The target is a glucan endo-1,3-beta-D-glucosidase from a flowering plant, a type of enzyme that cleaves beta-1,3-glucans. The site is a largely helical surface bordered by strands and loops, and the binder is a 114-residue nanobody. Every structure and outcome here is computed, and none comes from a measurement.

Target sequence: MKGLLGFLKDTGSPFMVNLYPFFANQSDPRAETLAFCLFQPNSGRLDSGTQINYMNMFDAQVDAVRSALNAMDSKDVEIVVAETGWAYKGDTDEVGASIENAKAYNANLIAHLRSMVGTPLMPGKSVDTYLFALYDEDLKPGKGSERAFGLFNPYLTMTYDDGLSMSSQVRT

Starting nanobody: QVQLVESGGGLVQVGGSLRLSCVVSGSTFDFFSLGWYRQAPGKRREMVADIVLGQLILYAGSVKGRFTISRDNAKKTSYLQMNNVKPEDTGVYYCRLHFFDDYWGQGTQVTVSS

Computed backbone of the complex, before any changes:
Amino acid sequence: MKGLLGFLKDTGSPFMVNLYPFFANQSDPRAETLAFCLFQPNSGRLDSGTQINYMNMFDAQVDAVRSALNAMDSKDVEIVVAETGWAYKGDTDEVGASIENAKAYNANLIAHLRSMVGTPLMPGKSVDTYLFALYDEDLKPGKGSERAFGLFNPYLTMTYDDGLSMSSQVRT
Amino acid sequence: QVQLVESGGGLVQVGGSLRLSCVVSGSTFDFFSLGWYRQAPGKRREMVADIVLGQLILYAGSVKGRFTISRDNAKKTSYLQMNNVKPEDTGVYYCRLHFFDDYWGQGTQVTVSS
């Protein structure tokens, strides 16, 4: 019986992942982690498994998926980041949620993707990425503080319409 | 301070089943990659199963179809369900929580007897 990776290979479909540096910051809420997540100046973090020194959390998360796919003989399966974003507000104890941080993440992620530098394991081309962002209050999802990542960055909305997606959520 | 505590090891007969548990404390469980590794005497520690960033599940070829990795985020617990065990499954099983840093448990012995 053909597994998920076999299906993706046969159809040429990408592996879709949801990657949120926001949640990584919550697990280790030091100023150094925040800068690493927001694509701001930092000293980098060495991945002990690959010995690669990562300069931002997004690339590290993408490359963790790339490494796993490669280990499963699936190096020709493309990766698409189906969801990413930064919460602009949250509960009283949600570390890092703010309009300031969400704007920084979104702007710096967009600049990073536009640079086409890629990731250390996939240099020279950015992965296709769907970013949820809030530019004004008319675009808010409606309800209060939970999961307020924004709807869409208008700049990225056009690429969203062109994408085919297959998320892990479809599997359930 | 991150701690990983394995349990559920012991003796099991060939063809039997065993479930290992790993309780994680001192870290946000949901974000990291979570795996199970094993080491037989005289051999290198090898990956058995890994949930990479909570989204991609890997299995060693030797256990695929027999073992199932899972997690319970509310309990901060990972499980390795071992079915139809074989003598070559004997070894010390370690829980691993990893992303940049590596955290390992103390290990739990699994011994498959005929």
């Amino acid at each position: 019986m053909k597994g998920l990776l076999g299906f993706l290979k046969d159809t040429g479909s990408p592996f879709m992942v949801n990657l949120y540096p926001f949640f990584a910051n919550q697990s280790d809420p030091r100023a150094e982690t925040l800068a690493f997540c927001l694509f701001q100046p930092n000293s980098g973090r060495l991945d002990s498994g690959t010995q690669i020194n990562y300069m931002n959390m997004f690339d590290a998360q993408v490359d963790a998926v790339r490494s796993a796919l490669n280990a499963m003989d699936s190096k020709d399966v493309e990766i698409v980041v189906a969801e990413t974003g930064w919460a602009y507000k949250g509960d009283t104890d949600e570390v890092g949620a703010s309009i300031e941080n969400a704007k920084a993440y979104n702007a710096n992620l967009i600049a990073h993707l536009r640079s086409m530098v890629g990731t250390p394991l996939m240099p020279g081309k950015s992965v296709d990425t769907y970013l949820f962002a809030l530019y004004d209050e008319d675009l808010k999802p409606g309800k209060g503080s939970e999961r307020a990542f924004g709807l869409f960055n208008p700049y990225l909305t056009m690429t969203y319409d062109d994408g085919l997606s297959m998320s892990s959520q479809v599997r359930t | 301070q991150v701690q990983l505590v394995e349990s559920g090891g012991g003796l099991v007969q060939v063809g039997g089943s065993l479930r290992l548990s790993c309780v994680v404390s001192g870290s946000t469980f949901d974000f990291f990659s979570l795996g199970w590794y094993r080491q037989a005497p005289g051999k290198r520690r090898e990956m058995v199963a890994d949930i990479v960033l909570g989204q991609l599940i890997l299995y060693a070829g030797s256990v695929k179809g027999r073992f199932t990795i899972s997690r319970d985020n509310a309990k901060k617990t990972s499980y390795l369900q071992m079915n139809n065990v074989k003598p070559e499954d004997t070894g010390v099983y370690y829980c691993r929580l990893h992303f940049f840093d590596d955290y390992w448990g103390q290990g739990t012995q699994v011994t498959v007897s005929s």

Numbering runs sequentially along each chain, not by an antibody scheme. Each round makes substitutions in the current lead, initially the starting nanobody, within its binding loops CDR1, CDR2 and CDR3.

What does F31M+F32Q+F100R do in round 1? In CDR1, binder F31 rests on target A24 and binder F32 has no steady partner. In CDR3, binder F100 lies among target F36, R45, D47, Y54, M57 and A60, its backbone hydrogen-bonded to target S48. Predicted binding is far weaker, with no reliable placement of the nanobody. Arginine may sit poorly beside target R45 and its hydrophobic neighbours, though the three effects cannot be separated.

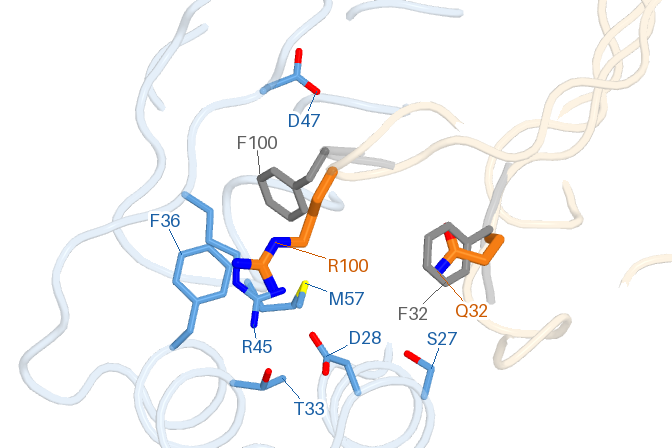
F100R and F32Q on the earlier pose near target S27, D28, F36, R45 and M57, with old side chains gray, new ones orange and target residues blue. Throughout, dashed lines are the polar contacts of just the one model drawn; the text follows the consensus of the predictions, so the two can differ.

How does L53Y+F99S+F100Y fare in round 2? Besides F100, it replaces binder L53, which meets target Q61 and A64, and binder F99, which covers target M57, A60 and Q61. The predicted loss is large, and the docking becomes uncertain. Serine gives up hydrophobic surface and both tyrosines add bulk and polarity, so any of the three could contribute.

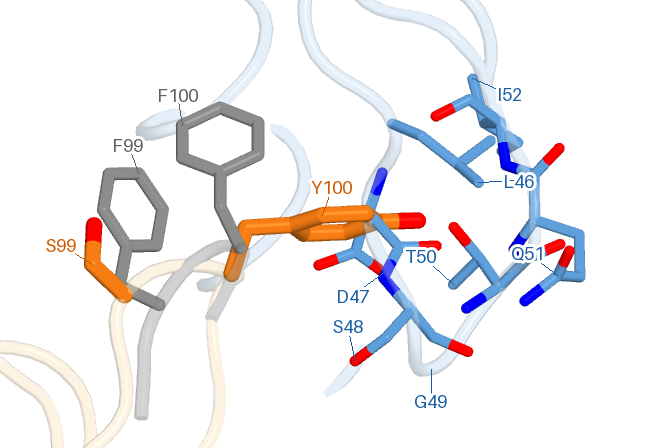
F100Y and F99S laid onto the earlier pose, beside target L46 through I52.

What follows from L53I+L58H+D102K in round 3? Binder L53 meets target Q61 and A64, binder L58 leans on target A68 and M72, and binder D102 grazes target S48. Predicted affinity is much lower, and no dependable complex emerges. A polar histidine on a hydrophobic patch is one possible cause, alongside isoleucine's different branching and the reversed charge.

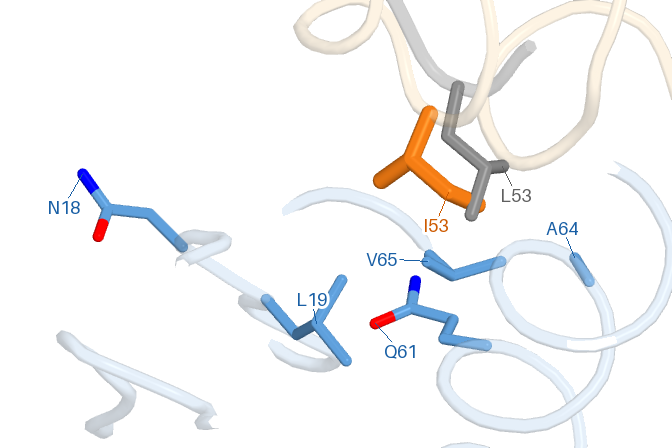
L53I with target N18, L19, Q61, A64 and V65.

Where does Q55Y+L58I+F100A take round 4? Binder Q55 touches target V17 and hydrogen-bonds to the backbone of target N18, while binder L58 and F100 sit as before. The modelled interaction gets much weaker, leaving the new contacts unresolved. Losing the widely engaged F100 ring is a plausible reason, though it is not tested alone.

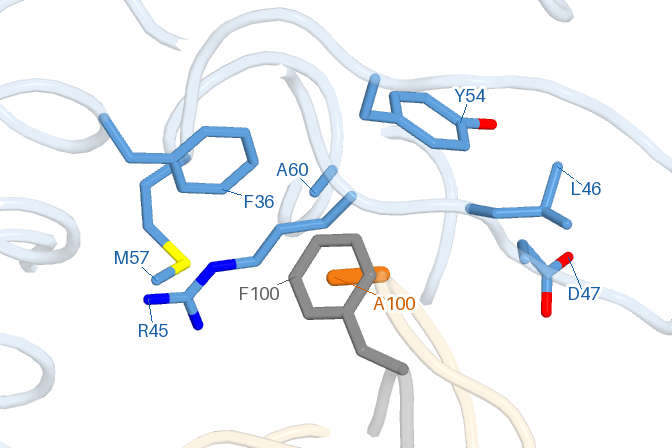
F100A among target F36, R45, Y54, M57 and A60.

What about L53G+F99M+D102N in round 5? Binder L53 and F99 both contact target Q61, and binder D102 brushes target S48. Predicted binding is weaker, again without a trustworthy pose. Removing a leucine side chain and an aromatic ring probably leaves less to cover the target helix.

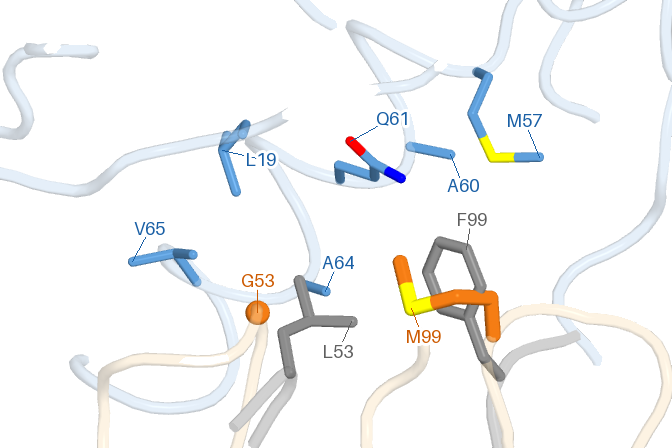
F99M and L53G with target L19, M57, A60, Q61, A64 and V65.

How does T28S play out in round 6? Binder T28, in CDR1, lies against target S27. Predicted affinity is essentially unchanged, so the starting design stays. Serine keeps the contact, suggesting that threonine's methyl group adds little.

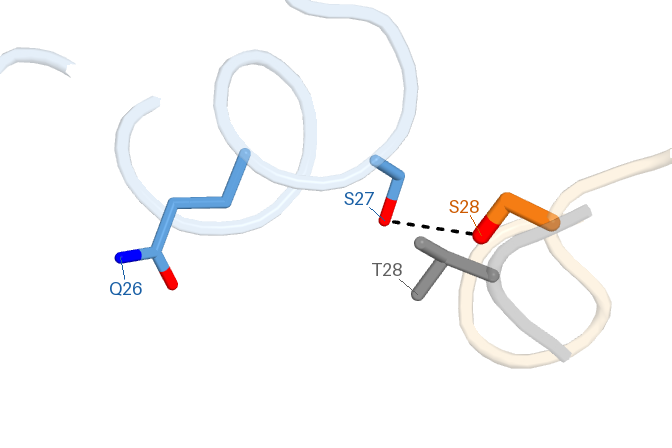
T28S beside target Q26 and S27.

What comes of T28D+L56I+L58I in round 7? Binder T28 meets target S27, while the two CDR2 leucines together cover target F15, A68, L69 and M72. The modelled interaction is about as strong as before, and nothing is kept. The new aspartate only skims target S27, binder I56 touches target F15 and V17, and binder I58 retains target A68 and M72. Binder Q55 loses target V17. In this combination, the patch seems to tolerate hydrophobic side chains of similar size.

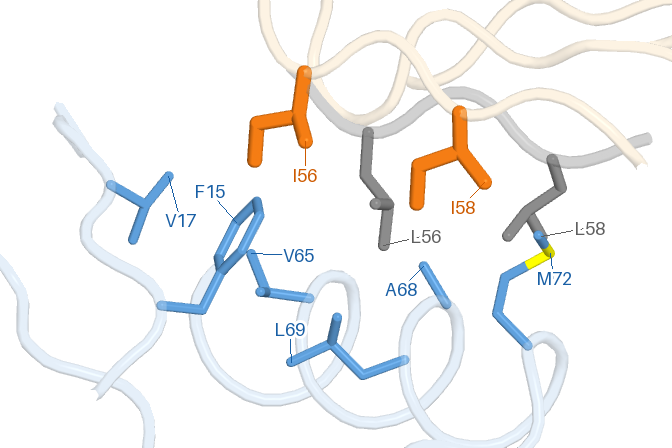
L56I and L58I with target F15, V17, A68, L69 and M72.

What does F100Y do alone in round 8? Binder F100 occupies the site lined by target F36, Y54, M57 and A60. The result is a large predicted loss, with no settled pose. Tyrosine adds only a hydroxyl, so the site probably lacks either room or a hydrogen-bond partner for it. This substitution could suffice to explain round 2.

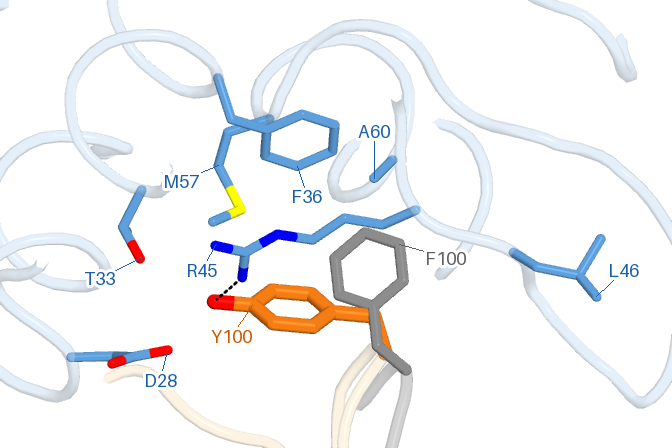
F100Y with target D28, T33, F36, R45, M57 and A60.

How does L58F fare in round 9? Binder L58 rests on target A68 and M72. Predicted affinity is higher, and this variant becomes the current lead. The ring keeps both contacts and adds target F15 and L69, probably filling the hydrophobic patch better. The nanobody also shifts: its F32 gains target M57, A60 and Q61, while its T28, F31 and V52 lose target S27, A24 and A68, respectively.

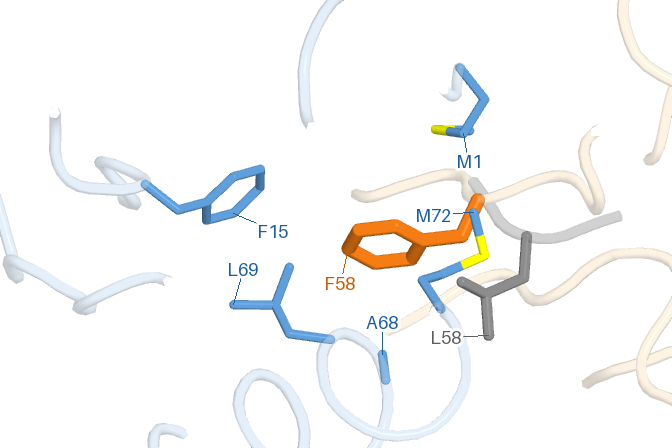
L58F with target M1, F15, A68, L69 and M72.

What is the effect of D30F in round 10? Binder D30 sits near target D28, another negative charge. Predicted binding holds about level, and the substitution is not adopted. The ring makes only glancing contact with target D28 and R45, while binder F100 gains backbone hydrogen bonds to target D47 and S48. Relieving the repulsion is apparently not enough by itself.

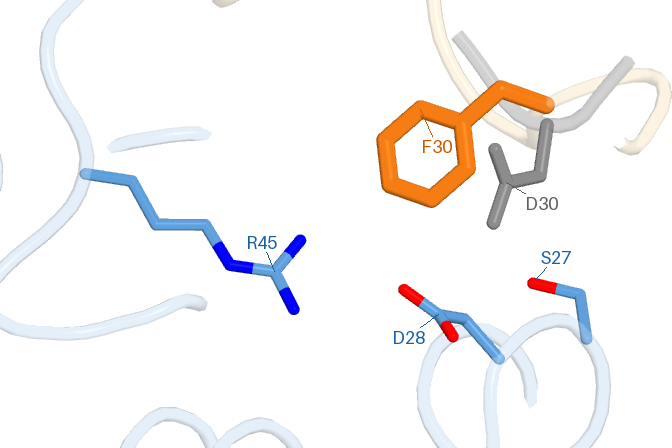
D30F near target S27, D28 and R45.

What happens with T28F+D30F+F32L in round 11? Binder T28 now has no steady partner, binder D30 faces target D28, and binder F32 covers target M57, A60, Q61 and A64. The modelled interaction gets stronger, and all three substitutions join the current lead. In a shifted pose, binder F30 settles against target A24, S27, D28 and Y155, binder L32 keeps the old ring's partners, and binder F28 grazes target D161. Binder L53 also gains target L19 and V65. Since D30F alone changes little, its companions may help seat the new ring, but none can take sole credit.

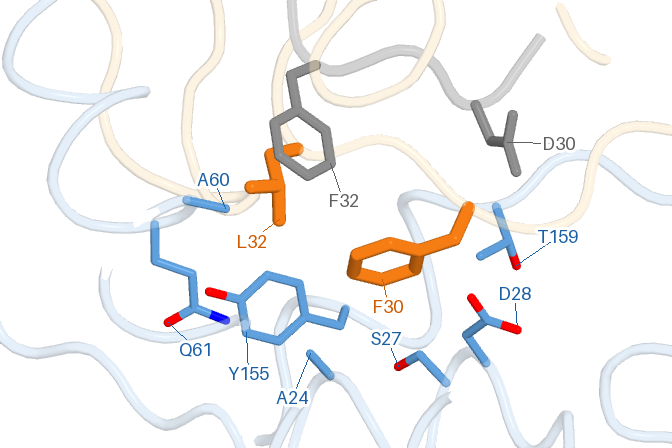
F32L and D30F with target A24, S27, D28, A60, Q61 and Y155.

How does F29D+V52F+Y59R turn out in round 12? Binder V52 sits against target A64 and V65. Binder F29 lightly touches target S27 and T159 through D161, and binder Y59 brushes target M72. Predicted affinity is far lower, and the nanobody cannot be placed with confidence. Phenylalanine may be too bulky against the helix, although either new charge could also contribute.

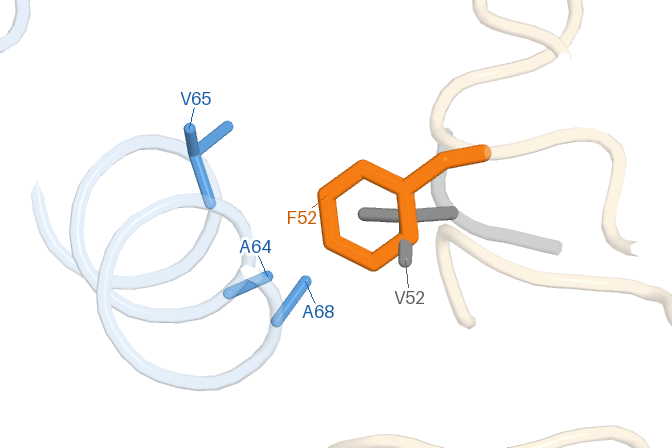
V52F beside target A64, V65 and A68.

What does H98A bring in round 13? Binder H98, in CDR3, has only a faint contact with target D47. Predicted binding is much weaker. The alanine has no steady partner and the pose moves. Despite some new contacts, binder F30 loses target D28, the binder's framework residue M47 loses target A71, and binder F99 loses a backbone hydrogen bond to target D47. Histidine may help position the loops in this particular design.

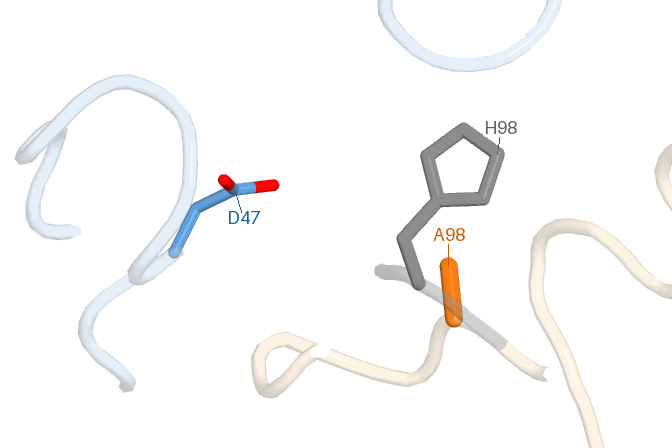
H98A near target D47.

Where does F29W+G54E+H98A take round 14? All three binder residues make light contact: F29 with target S27 and T159 through D161, G54 with target P154 and M158, and H98 with target D47. There is a predicted gain, and the trio is carried forward. Neither binder W29 nor E54 steadily touches the target, and binder A98 just reaches target D47. The pose shifts, however: binder F28 meets target R30, the backbone of binder F30 hydrogen-bonds to that arginine, and binder F100 gains target Y54, while binder L56 loses target F15. Set beside round 13, this suggests that the effect of H98A depends on its companions. Their direct contacts do not explain why.

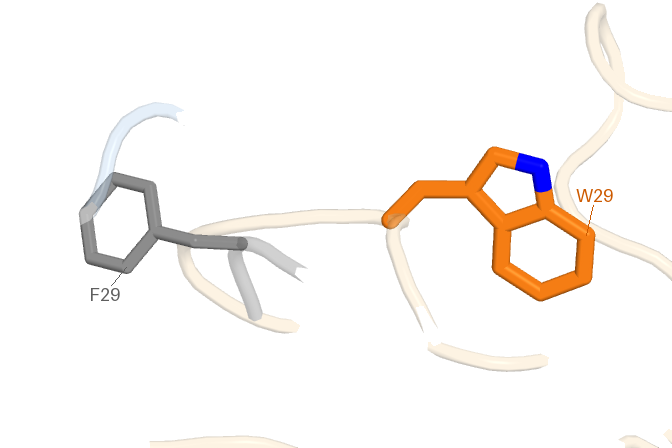
F29W with the old binder laid onto the new pose, and no target residue near enough to draw.

What follows from F58M in round 15? Binder F58 spans target F15, A68, L69 and M72. The modelled interaction gets far weaker. Methionine retains only target A68 and M72, and as the pose moves, binder F28 loses target P29 and R30. As with leucine and isoleucine earlier, a nonaromatic chain seems unable to span the whole patch.

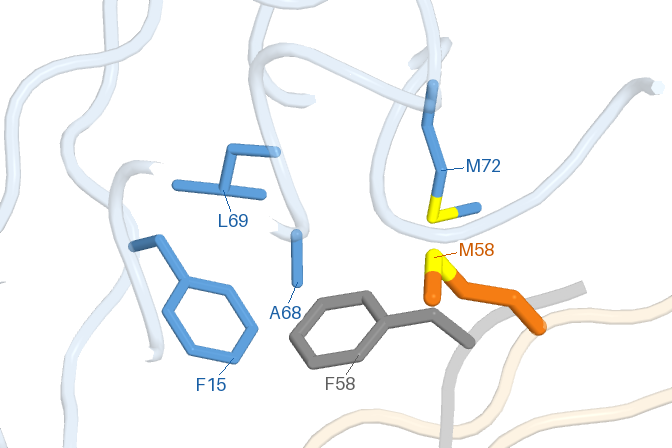
F58M with target F15, A68, L69 and M72.

How does L56M fare in round 16? Binder L56 now rests on target V17. The predicted loss is large, although methionine touches target F15 and V65 as well as V17. The contacts do not explain this, but ordering a longer, more flexible side chain may carry a cost.

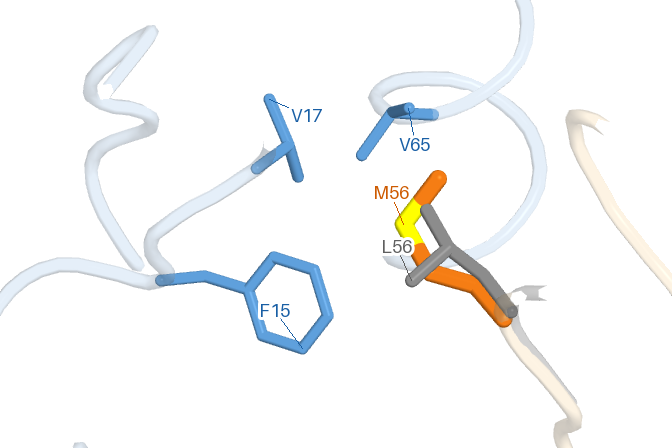
L56M with target F15, V17 and V65.

The best design is the one from round 14. It carries T28F+F29W+D30F+F32L+G54E+L58F+H98A, with a confidently modelled interface and far stronger predicted binding than the starting nanobody.

Final nanobody: QVQLVESGGGLVQVGGSLRLSCVVSGSFWFFLSLGWYRQAPGKRREMVADIVLEQLIFYAGSVKGRFTISRDNAKKTSYLQMNNVKPEDTGVYYCRLAFFDDYWGQGTQVTVSS

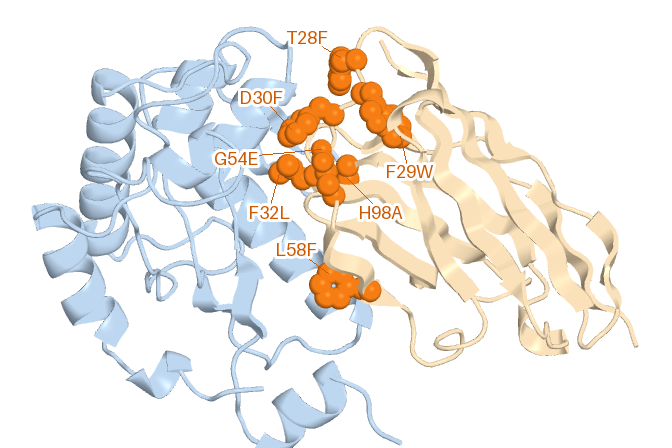
The whole final complex, with the target pale blue, the binder pale orange and side chains that differ from the start as orange spheres.

The predictions favor a broad hydrophobic face with closely fitted side chains. In CDR3, they favor phenylalanine at binder position 100, against target F36, R45, Y54, M57 and A60. Beside it, binder F99 adds aromatic surface, and binder D101 and D102 make backbone hydrogen bonds to target L46 and S48. In CDR2, they favor phenylalanine at 58 across target F15, A68, L69 and M72, supported by the binder's aliphatic V52, L53 and L56 and framework M47. In CDR1, they favor phenylalanines at 28 and 30 with leucine at 32, as a set.

The predictions argue against tyrosine at binder position 100, methionine at 56 or 58, and H98A without F29W+G54E. Less certainly, because these come only in combinations, they disfavor arginine or alanine at 100, histidine at 58, a bulky ring at 52, and replacing L53 or F99.